Client: Which surface of the target, the regulatory protein SoxS from Rhodobacterales, does my 68-residue minibinder cover?

Target sequence: MARIAERLLGGCALALGFAAVGPAPAAAAELSMLMVEQPGCHYCARFDDEIAPKWPKTDEGRAAPLQRMRLGAEPPAGVTLDAPPPLTPTFVVLVDGTEHGRLVGYPGEDFFWPMIAQLIERAGTDLTTDQTEATP

Starting binder: SKLFEELEKFFKKNNGKDRKKLKKEFAKFLKENQGIDFEEFKKNGQEEQVDEILLQYFEFMIKMMESQ

Predicted starting complex, target first:
């Protein structure tokens, strides 16, 4: 984002395309879904049976590939959570490793899809809102 | 969809109930329709989270119904 400083940038972006510059480019942020799990977790097993095999084949799963961590463990490298997950399963939507929403527990197959899709959609909206517009 | 129809039936059947009764009926609805038993959270020492989880799911579904 070349104009951040006007943030500070203003004239920094002497790109010749300044006259043709439209809105900031769409964010190229990477989404993922982090599942917090533990051995013996009944509803983690339900997710693994009902959702996980389908996840990579869906628009949601392609947009937000599944990652996993154990409850109480350190998050994967580059992951920042807003708070410790309170129980398993907990699903966290990450944008470039940073939490942008979570679904605590598993609501069942039929409710999981619309709920997680909304979290993913909200995360995408947050990215476009974080795109700096050169508002004087 | 069938999910939206089941939610509509649930909210119509439970219209006028206070929030405490409605919350109990919603937990029962999830157990009967999705096999989700919130007593399992209680057994794991997560009883204080149960109300928050139920409220999260309930609010989400109300918003989903209102956006139709």
């Amino acid at each position: 984002m070349a104009r951040i400083a006007e943030r500070l940038l203003g004239g920094c972006a002497l790109a010749l395309g300044f006259a043709a510059v439209g809105p900031a480019p769409a964010a190229a942020a990477e989404l993922s879904m982090l599942m917090v799990e533990q051995p013996g977790c009944h509803y983690c097993a339900r997710f693994d049976d009902e959702i996980a095999p389908k996840w990579p084949k869906t628009d949601e799963g392609r947009a937000a590939p599944l990652q996993r961590m154990r409850l109480g463990a350190e998050p994967p490298a580059g992951v920042t959570l807003d708070a410790p997950p309170p129980l398993t399963p907990t699903f966290v939507v990450l944008v470039d490793g940073t939490e942008h929403g979570r679904l605590v527990g598993y609501p069942g197959e039929d409710f999981f899809w619309p709920m997680i899709a909304q979290l993913i959609e909200r995360a995408g909206t947050d990215l476009t809102t974080d795109q700096t517009e050169a508002t004087p | 969809s069938k999910l939206f129809e089941e939610l509509e039936k649930f909210f119509k059947k439970n219209n006028g109930k206070d929030r405490k009764k409605l919350k109990k009926e919603f937990a029962k609805f999830l157990k009967e329709n999705q096999g989700i038993d919130f007593e399992e959270f209680k057994k794991n020492g997560q009883e204080e989270q149960v109300d928050e989880i139920l409220l999260q799911y309930f609010e989400f579904m109300i918003k989903m119904m209102e956006s139709q």

Consultant: It covers a strand and loop running from target R102 to G108 and the following helix, which presents D110, F111, P114, M115, Q118 and R122. It also reaches Y43 and R46 on another target helix, and L87 in a loop. Every structure and binding effect I describe is a computed prediction, with no laboratory measurement behind it.

Client: The starting binder is the current lead. Its Q34 hydrogen-bonds to target D110, Y57 bonds to the target backbone at V104, G105 and Y106, and M61 touches target F111. Is Q34E+Y57F+M61F deleterious to binding?

Consultant: No, it is predicted to be neutral, so the lead stays. E34 puts a negative charge near D110, F57 keeps its packing but loses the hydrogen bonds, and F61 adds target M115. Gains and losses may cancel.

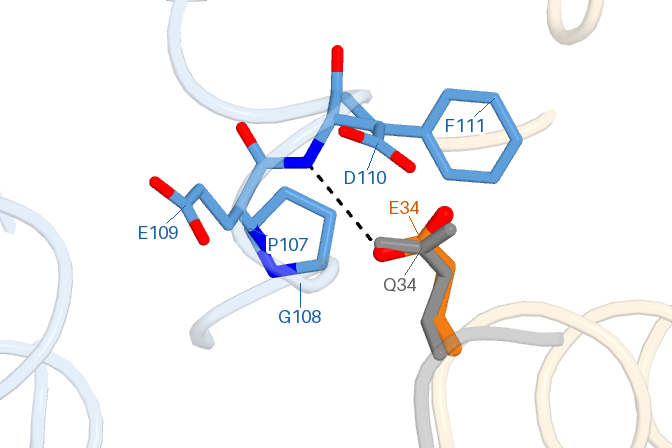
Q34E beside target G108, D110 and F111, with the old side chain gray, the new one orange and target residues blue. Throughout, dashed lines are the polar contacts of just the one model drawn; the text goes by what most predictions agree on, which may be fewer bonds.

Client: Binder D37 bonds through its backbone to target Y43, E40 rests against Y43, and Q56 contacts target R102 and L103. Would D37S+E40L+Q56I lose grip?

Consultant: Yes, its predicted grip loosens sharply, and no reliable bound arrangement emerges. Three polar side chains change together, so I cannot blame any one.

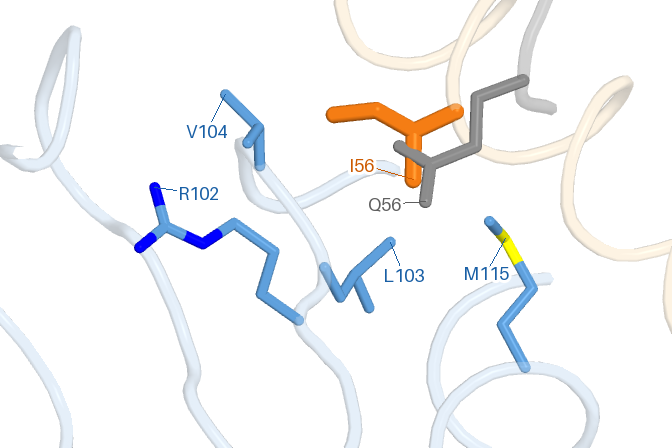
Q56I near target R102, L103 and V104.

Client: Binder F29 touches target F111, F41 touches L87, and F60 lies against P114, M115 and Q118. What happens to affinity with F29Y+F41L+F60H?

Consultant: Predicted affinity falls. Y29 and L41 keep the same partners, while H60 bonds to Q118 and reaches L119 but leaves P114. A more polar ring may suit that largely nonpolar patch less well, though the mutations are not separated.

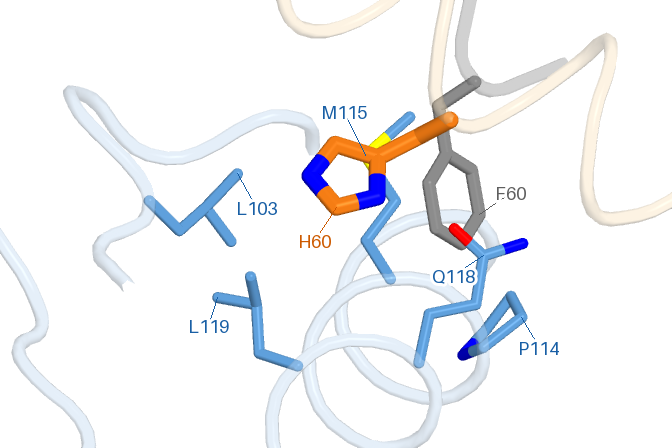
F60H with target P114, M115, Q118 and L119.

Client: I only have budget for variants that improve binding. Does D37V, at the loop residue whose backbone bonds to target Y43, qualify?

Consultant: It doesn't; predicted binding drops steeply, with no dependable placement on the target. Valine has the same backbone groups, so the contact alone doesn't explain this. Aspartate may help shape the binder's loop, which would also fit the earlier variant containing D37S.

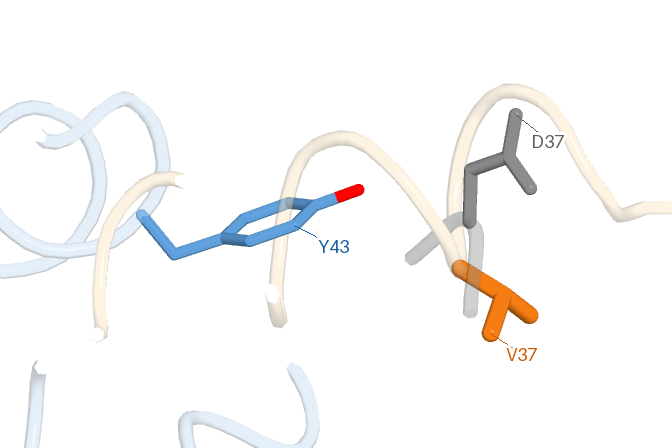
D37V near target Y43, overlaid on the lead's pose.

Client: Is F60Y, adding a hydroxyl to the ring that meets target P114, M115 and Q118, predicted to improve on the current lead?

Consultant: No, it is a step backward. Y60 keeps M115 and gains L119, but loses P114 and Q118. The hydroxyl probably forces the ring out of its seat on the target helix.

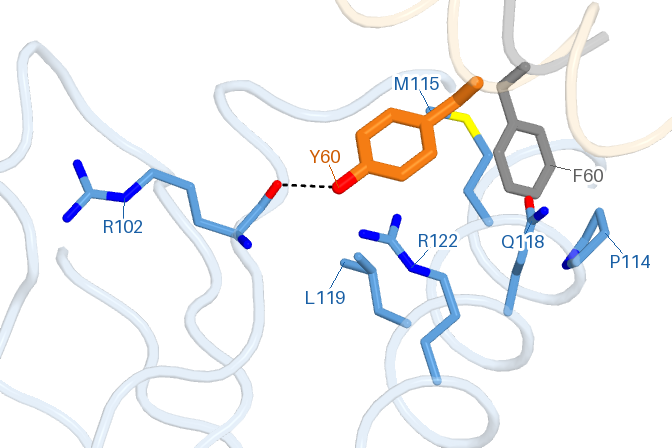
F60Y among target P114, M115, Q118 and L119.

Client: Binder L30 sits against target F111. Is L30F predicted to strengthen or weaken binding?

Consultant: Neither; predicted binding stays about the same, and the lead is unchanged. F30 touches target P107 as well as F111, but binder Q34 loses target G108 and binder Q49 loses L87. The extra bulk seems to trade one contact for another.

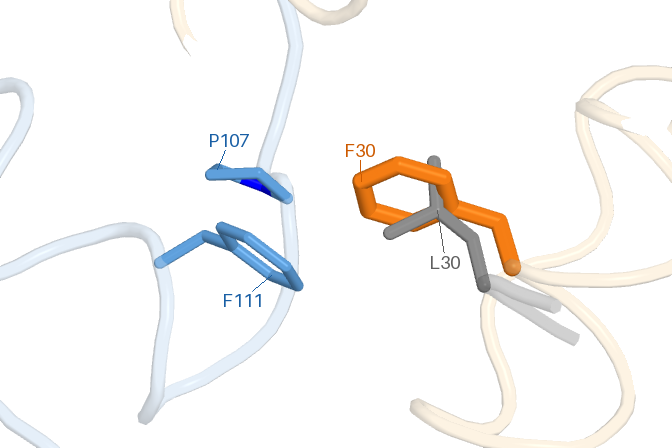
L30F beside target P107 and F111.

Client: Binder I53, in the fourth helix, packs against V104 on the target strand. Is I53M deleterious?

Consultant: No, it is predicted to be advantageous and becomes the current lead. M53 still meets V104. Binder E40 gains a hydrogen bond to target Y43 and Q56 reaches M115, although Y57 loses its bond to G105. A flexible, unbranched side chain may let the helix settle better against the strand.

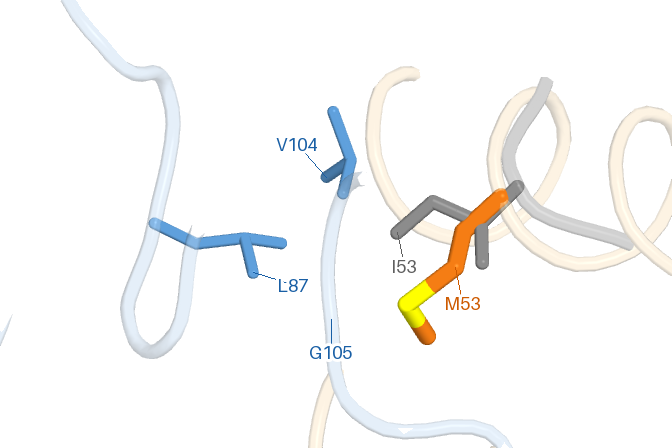
I53M with target L87, V104 and G105.

Client: With M53 in place, binder F60 still covers target P114, M115 and Q118. Would F60I lose grip?

Consultant: Yes, its computed grip loosens greatly. I60 keeps M115 and Q118 but misses P114, and the new contacts from binder E40 and Q56 disappear. Isoleucine is nonpolar too, so the flat ring's shape and reach probably matter.

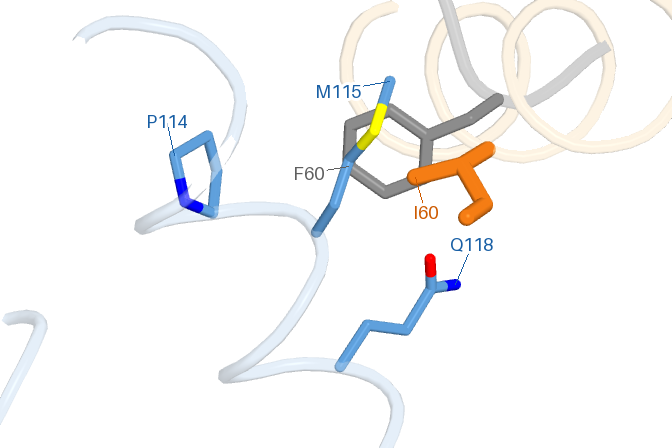
F60I against target P114, M115 and Q118.

Client: Binder F26 and L30 both touch target F111, Q49 touches L87, and F60 sits on the P114 patch. What happens to affinity with F26W+L30Q+Q49H+F60Y?

Consultant: Predicted affinity falls a long way, leaving no credible complex. F60Y was already unfavorable alone, and changing two nonpolar neighbors of F111 may compound that.

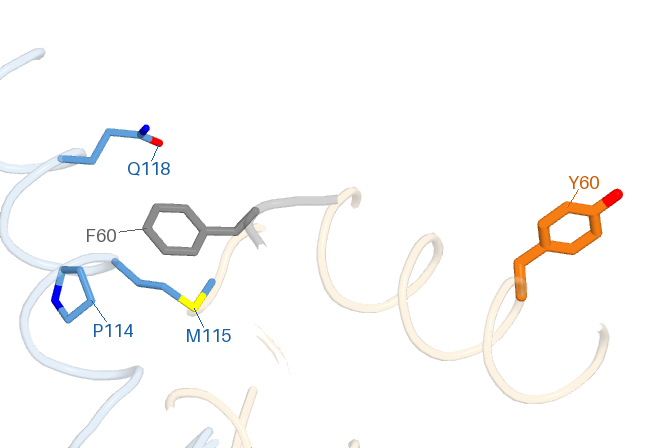
F60Y near target P114, M115 and Q118, overlaid on the lead's pose.

Client: Binder F26 and M61 contact target F111, with F60 next door on P114 and M115. Does F26Q+F60W+M61D earn a place in my budget?

Consultant: It doesn't; modelled binding goes far down, and the binder finds no convincing position. Placing an amide and a charge by F111 while enlarging residue 60 plausibly spoils the nonpolar fit.

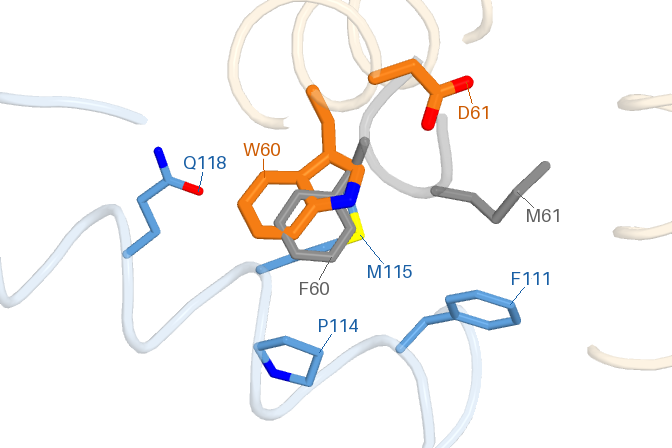
F60W and M61D with target F111, P114, M115 and Q118.

Client: Binder L7 touches target F111, Q34 bonds to D110, and E40 bonds to Y43. Is L7E+Q34N+E40D a predicted improvement?

Consultant: No, a large step backward, with no trustworthy pose to inspect. Two hydrogen-bonding side chains get shorter and a nonpolar one becomes charged; any of these could contribute.

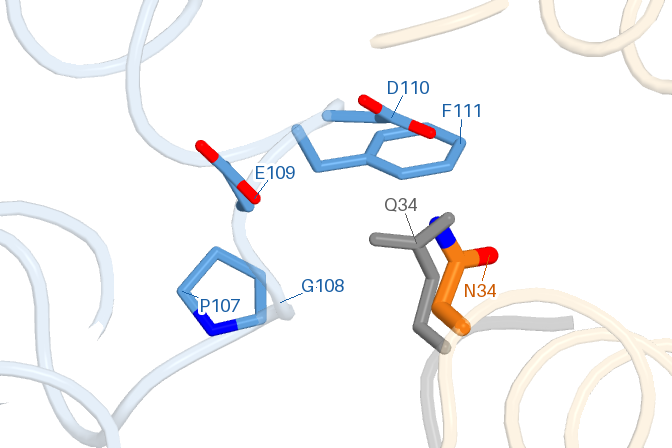
Q34N near target G108, D110 and F111, overlaid on the lead's pose.

Client: Binder F41 contacts target Y43 and L87, Q49 contacts L87, and Y57 lies along L103, Y106, P107 and M115 while bonding to the target backbone. Does F41H+Q49M+Y57L strengthen or weaken binding?

Consultant: It is predicted to weaken it greatly. M49 adds target P86, but H41 only grazes Y43, and L57 retains just P107 and M115. Since the variant containing F57 held level without those hydrogen bonds, losing the ring may matter more than losing the hydroxyl.

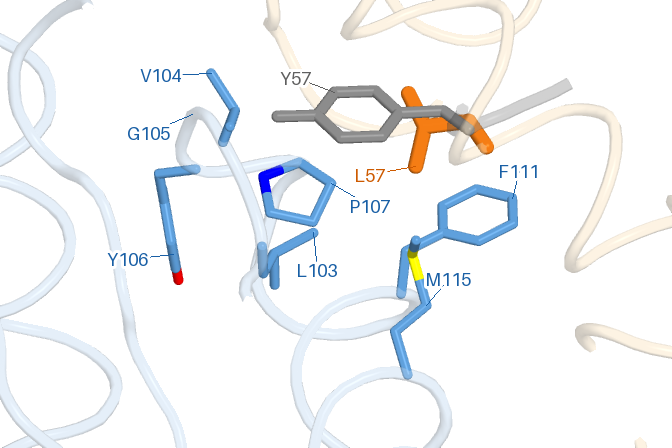
Y57L beside target L103, V104, Y106, P107 and M115.

Client: Binder L3 touches target D110 and F111, and F41 touches Y43 and L87, while N15 and E48 make no lasting contact. Is L3F+N15K+F41M+E48G deleterious?

Consultant: No, it is predicted to be advantageous, and all four mutations enter the current lead. F3 keeps both partners, and M41 keeps only Y43. Binder F60 gains F111 and Y57 regains its bond to G105, while L7, F29 and L30 ease off F111. Aromatic packing around F111 may improve, but no mutation can be credited alone.

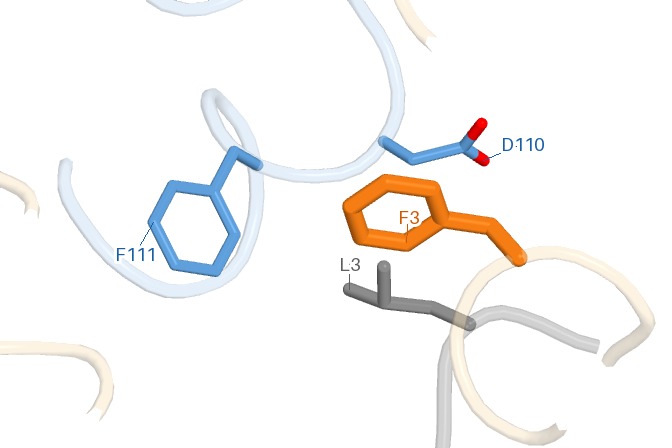
L3F next to target D110 and F111.

Client: Binder L7 now only brushes target F111. Would L7E lose grip?

Consultant: Yes, its predicted grip loosens severely. The binder adopts a different pose, with E7 against target P86. Leucine here probably supports the binder's own nonpolar core, where a charge would be costly. That fits the earlier variant containing L7E too.

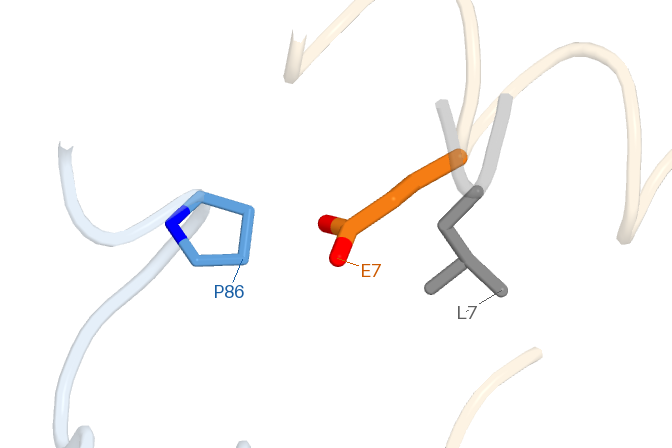
L7E and target P86, with the lead overlaid on the variant's pose.

Client: Binder F4 touches target P114, the G35 backbone bonds to Y43, and Y57 bonds to the backbone of V104, G105 and Y106. What happens to affinity with F4Y+G35I+Y57W?

Consultant: Predicted affinity falls heavily. Y4 has no stable partner, I35 touches P107 instead of bonding to Y43, and W57 keeps only the V104 bond. Binder Q34 also loses its bond to target R46, so replacing glycine may distort the loop, though the other mutations could matter as much.

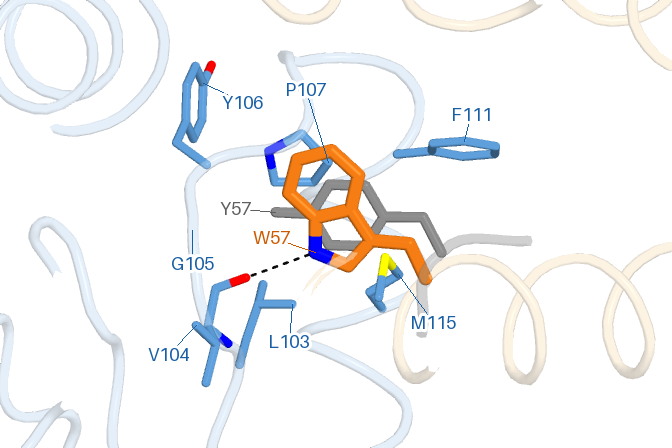
Y57W with target V104, G105, Y106, P107 and M115.

Client: Binder E8 has no steady partner, Q34 bonds to target R46, E109 and D110, and Q49 touches P86. Does E8R+Q34A+Q49A qualify for my budget?

Consultant: It qualifies; predicted binding goes up, making this the current lead. R8 stays clear of the target, A34 keeps only the backbone bond to R46, and A49 touches P86 and L87. The contacts don't readily explain the gain. Alanine may steady the binder's helices, and the glutamine's bonds are evidently dispensable in this combination.

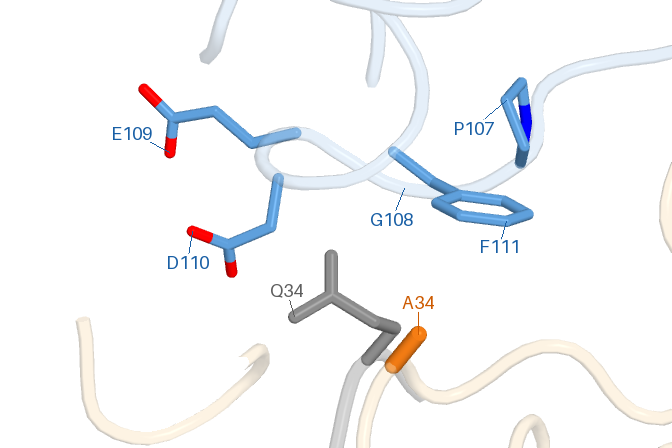
Q34A beside target G108, E109, D110 and F111.

Client: Binder F3 contacts target D110 and F111, the A34 backbone bonds to R46, I36 contacts Y43 and P107, and E52 skims P86 and V104. Is F3N+A34K+I36A+E52D a predicted improvement?

Consultant: No, a big step backward. N3 bonds to D110 but leaves F111, as do binder F4 and F26. K34 keeps the R46 bond, A36 bonds to P107 but loses Y43, and D52 has no steady contact. The new hydrogen bonds apparently cannot replace the lost packing.

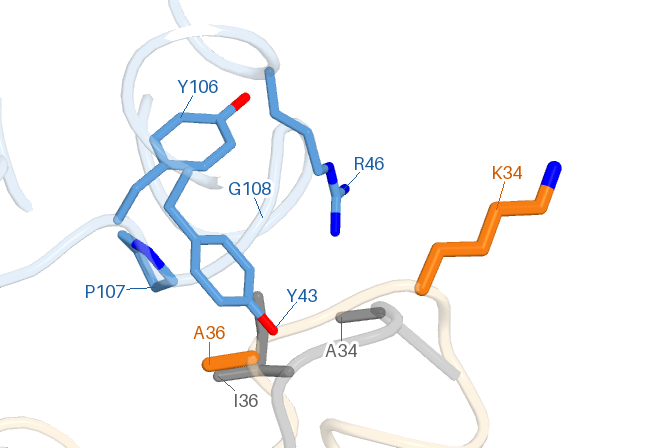
I36A and A34K near target Y43, R46 and P107.

Client: Binder A34, I36 and E52 have those same contacts, and F60 touches target F111, P114, M115 and Q118. Does A34H+I36P+E52L+F60L strengthen or weaken binding?

Consultant: It is predicted to weaken it markedly. H34 and P36 keep their partners and L52 packs against P86 and V104, but L60 holds only M115. Losing the ring is a likely contributor, given F60I, although it is not isolated here.

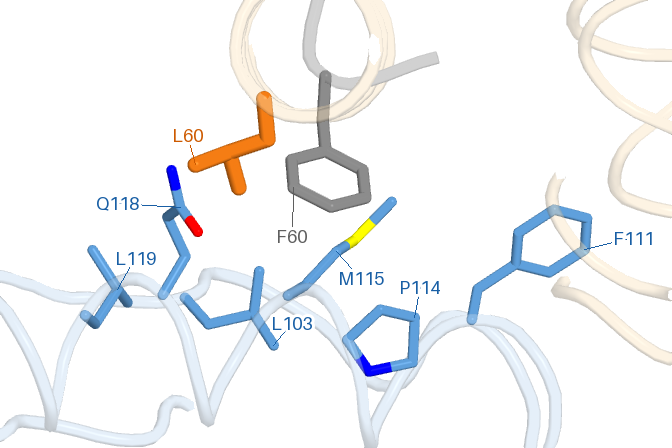
F60L with target F111, P114, M115 and Q118.

Client: Which design is best overall?

Consultant: The one carrying L3F+E8R+N15K+Q34A+F41M+E48G+Q49A+I53M. It is predicted to bind far better than the start, with a confidently modelled interface.

Final sequence: SKFFEELRKFFKKNKGKDRKKLKKEFAKFLKENAGIDFEEMKKNGQEGAVDEMLLQYFEFMIKMMESQ

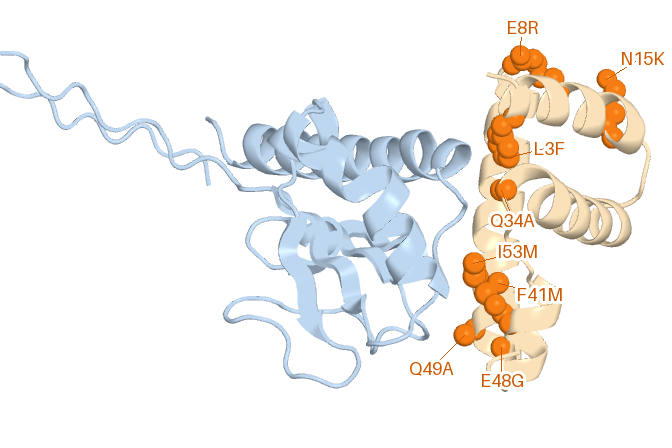
The whole final complex, with the target pale blue, the binder pale orange and side chains that differ from the start as orange spheres.

Client: What does this target want from a binder?

Consultant: The predictions favor nonpolar side chains around target F111, supplied by binder F3, F4, F26, F60, M61 and M64. Position 60 favors phenylalanine, which reaches target P114; tyrosine and isoleucine each fare worse. Along the target strand and loop, they favor methionine at binder 53 and an aromatic ring at 57, with Y57 and Q56 bonding to exposed backbone.

Target Y43 and R46 take backbone hydrogen bonds from binder residues 34 to 37, so the predictions favor keeping G35, I36 and D37. Alanine serves at 34 and 49, though only tested together. Avoid valine at 37 and glutamate at 7, even though neither original side chain looks important from its target contacts, and be wary of trading packing around F111 for polar groups.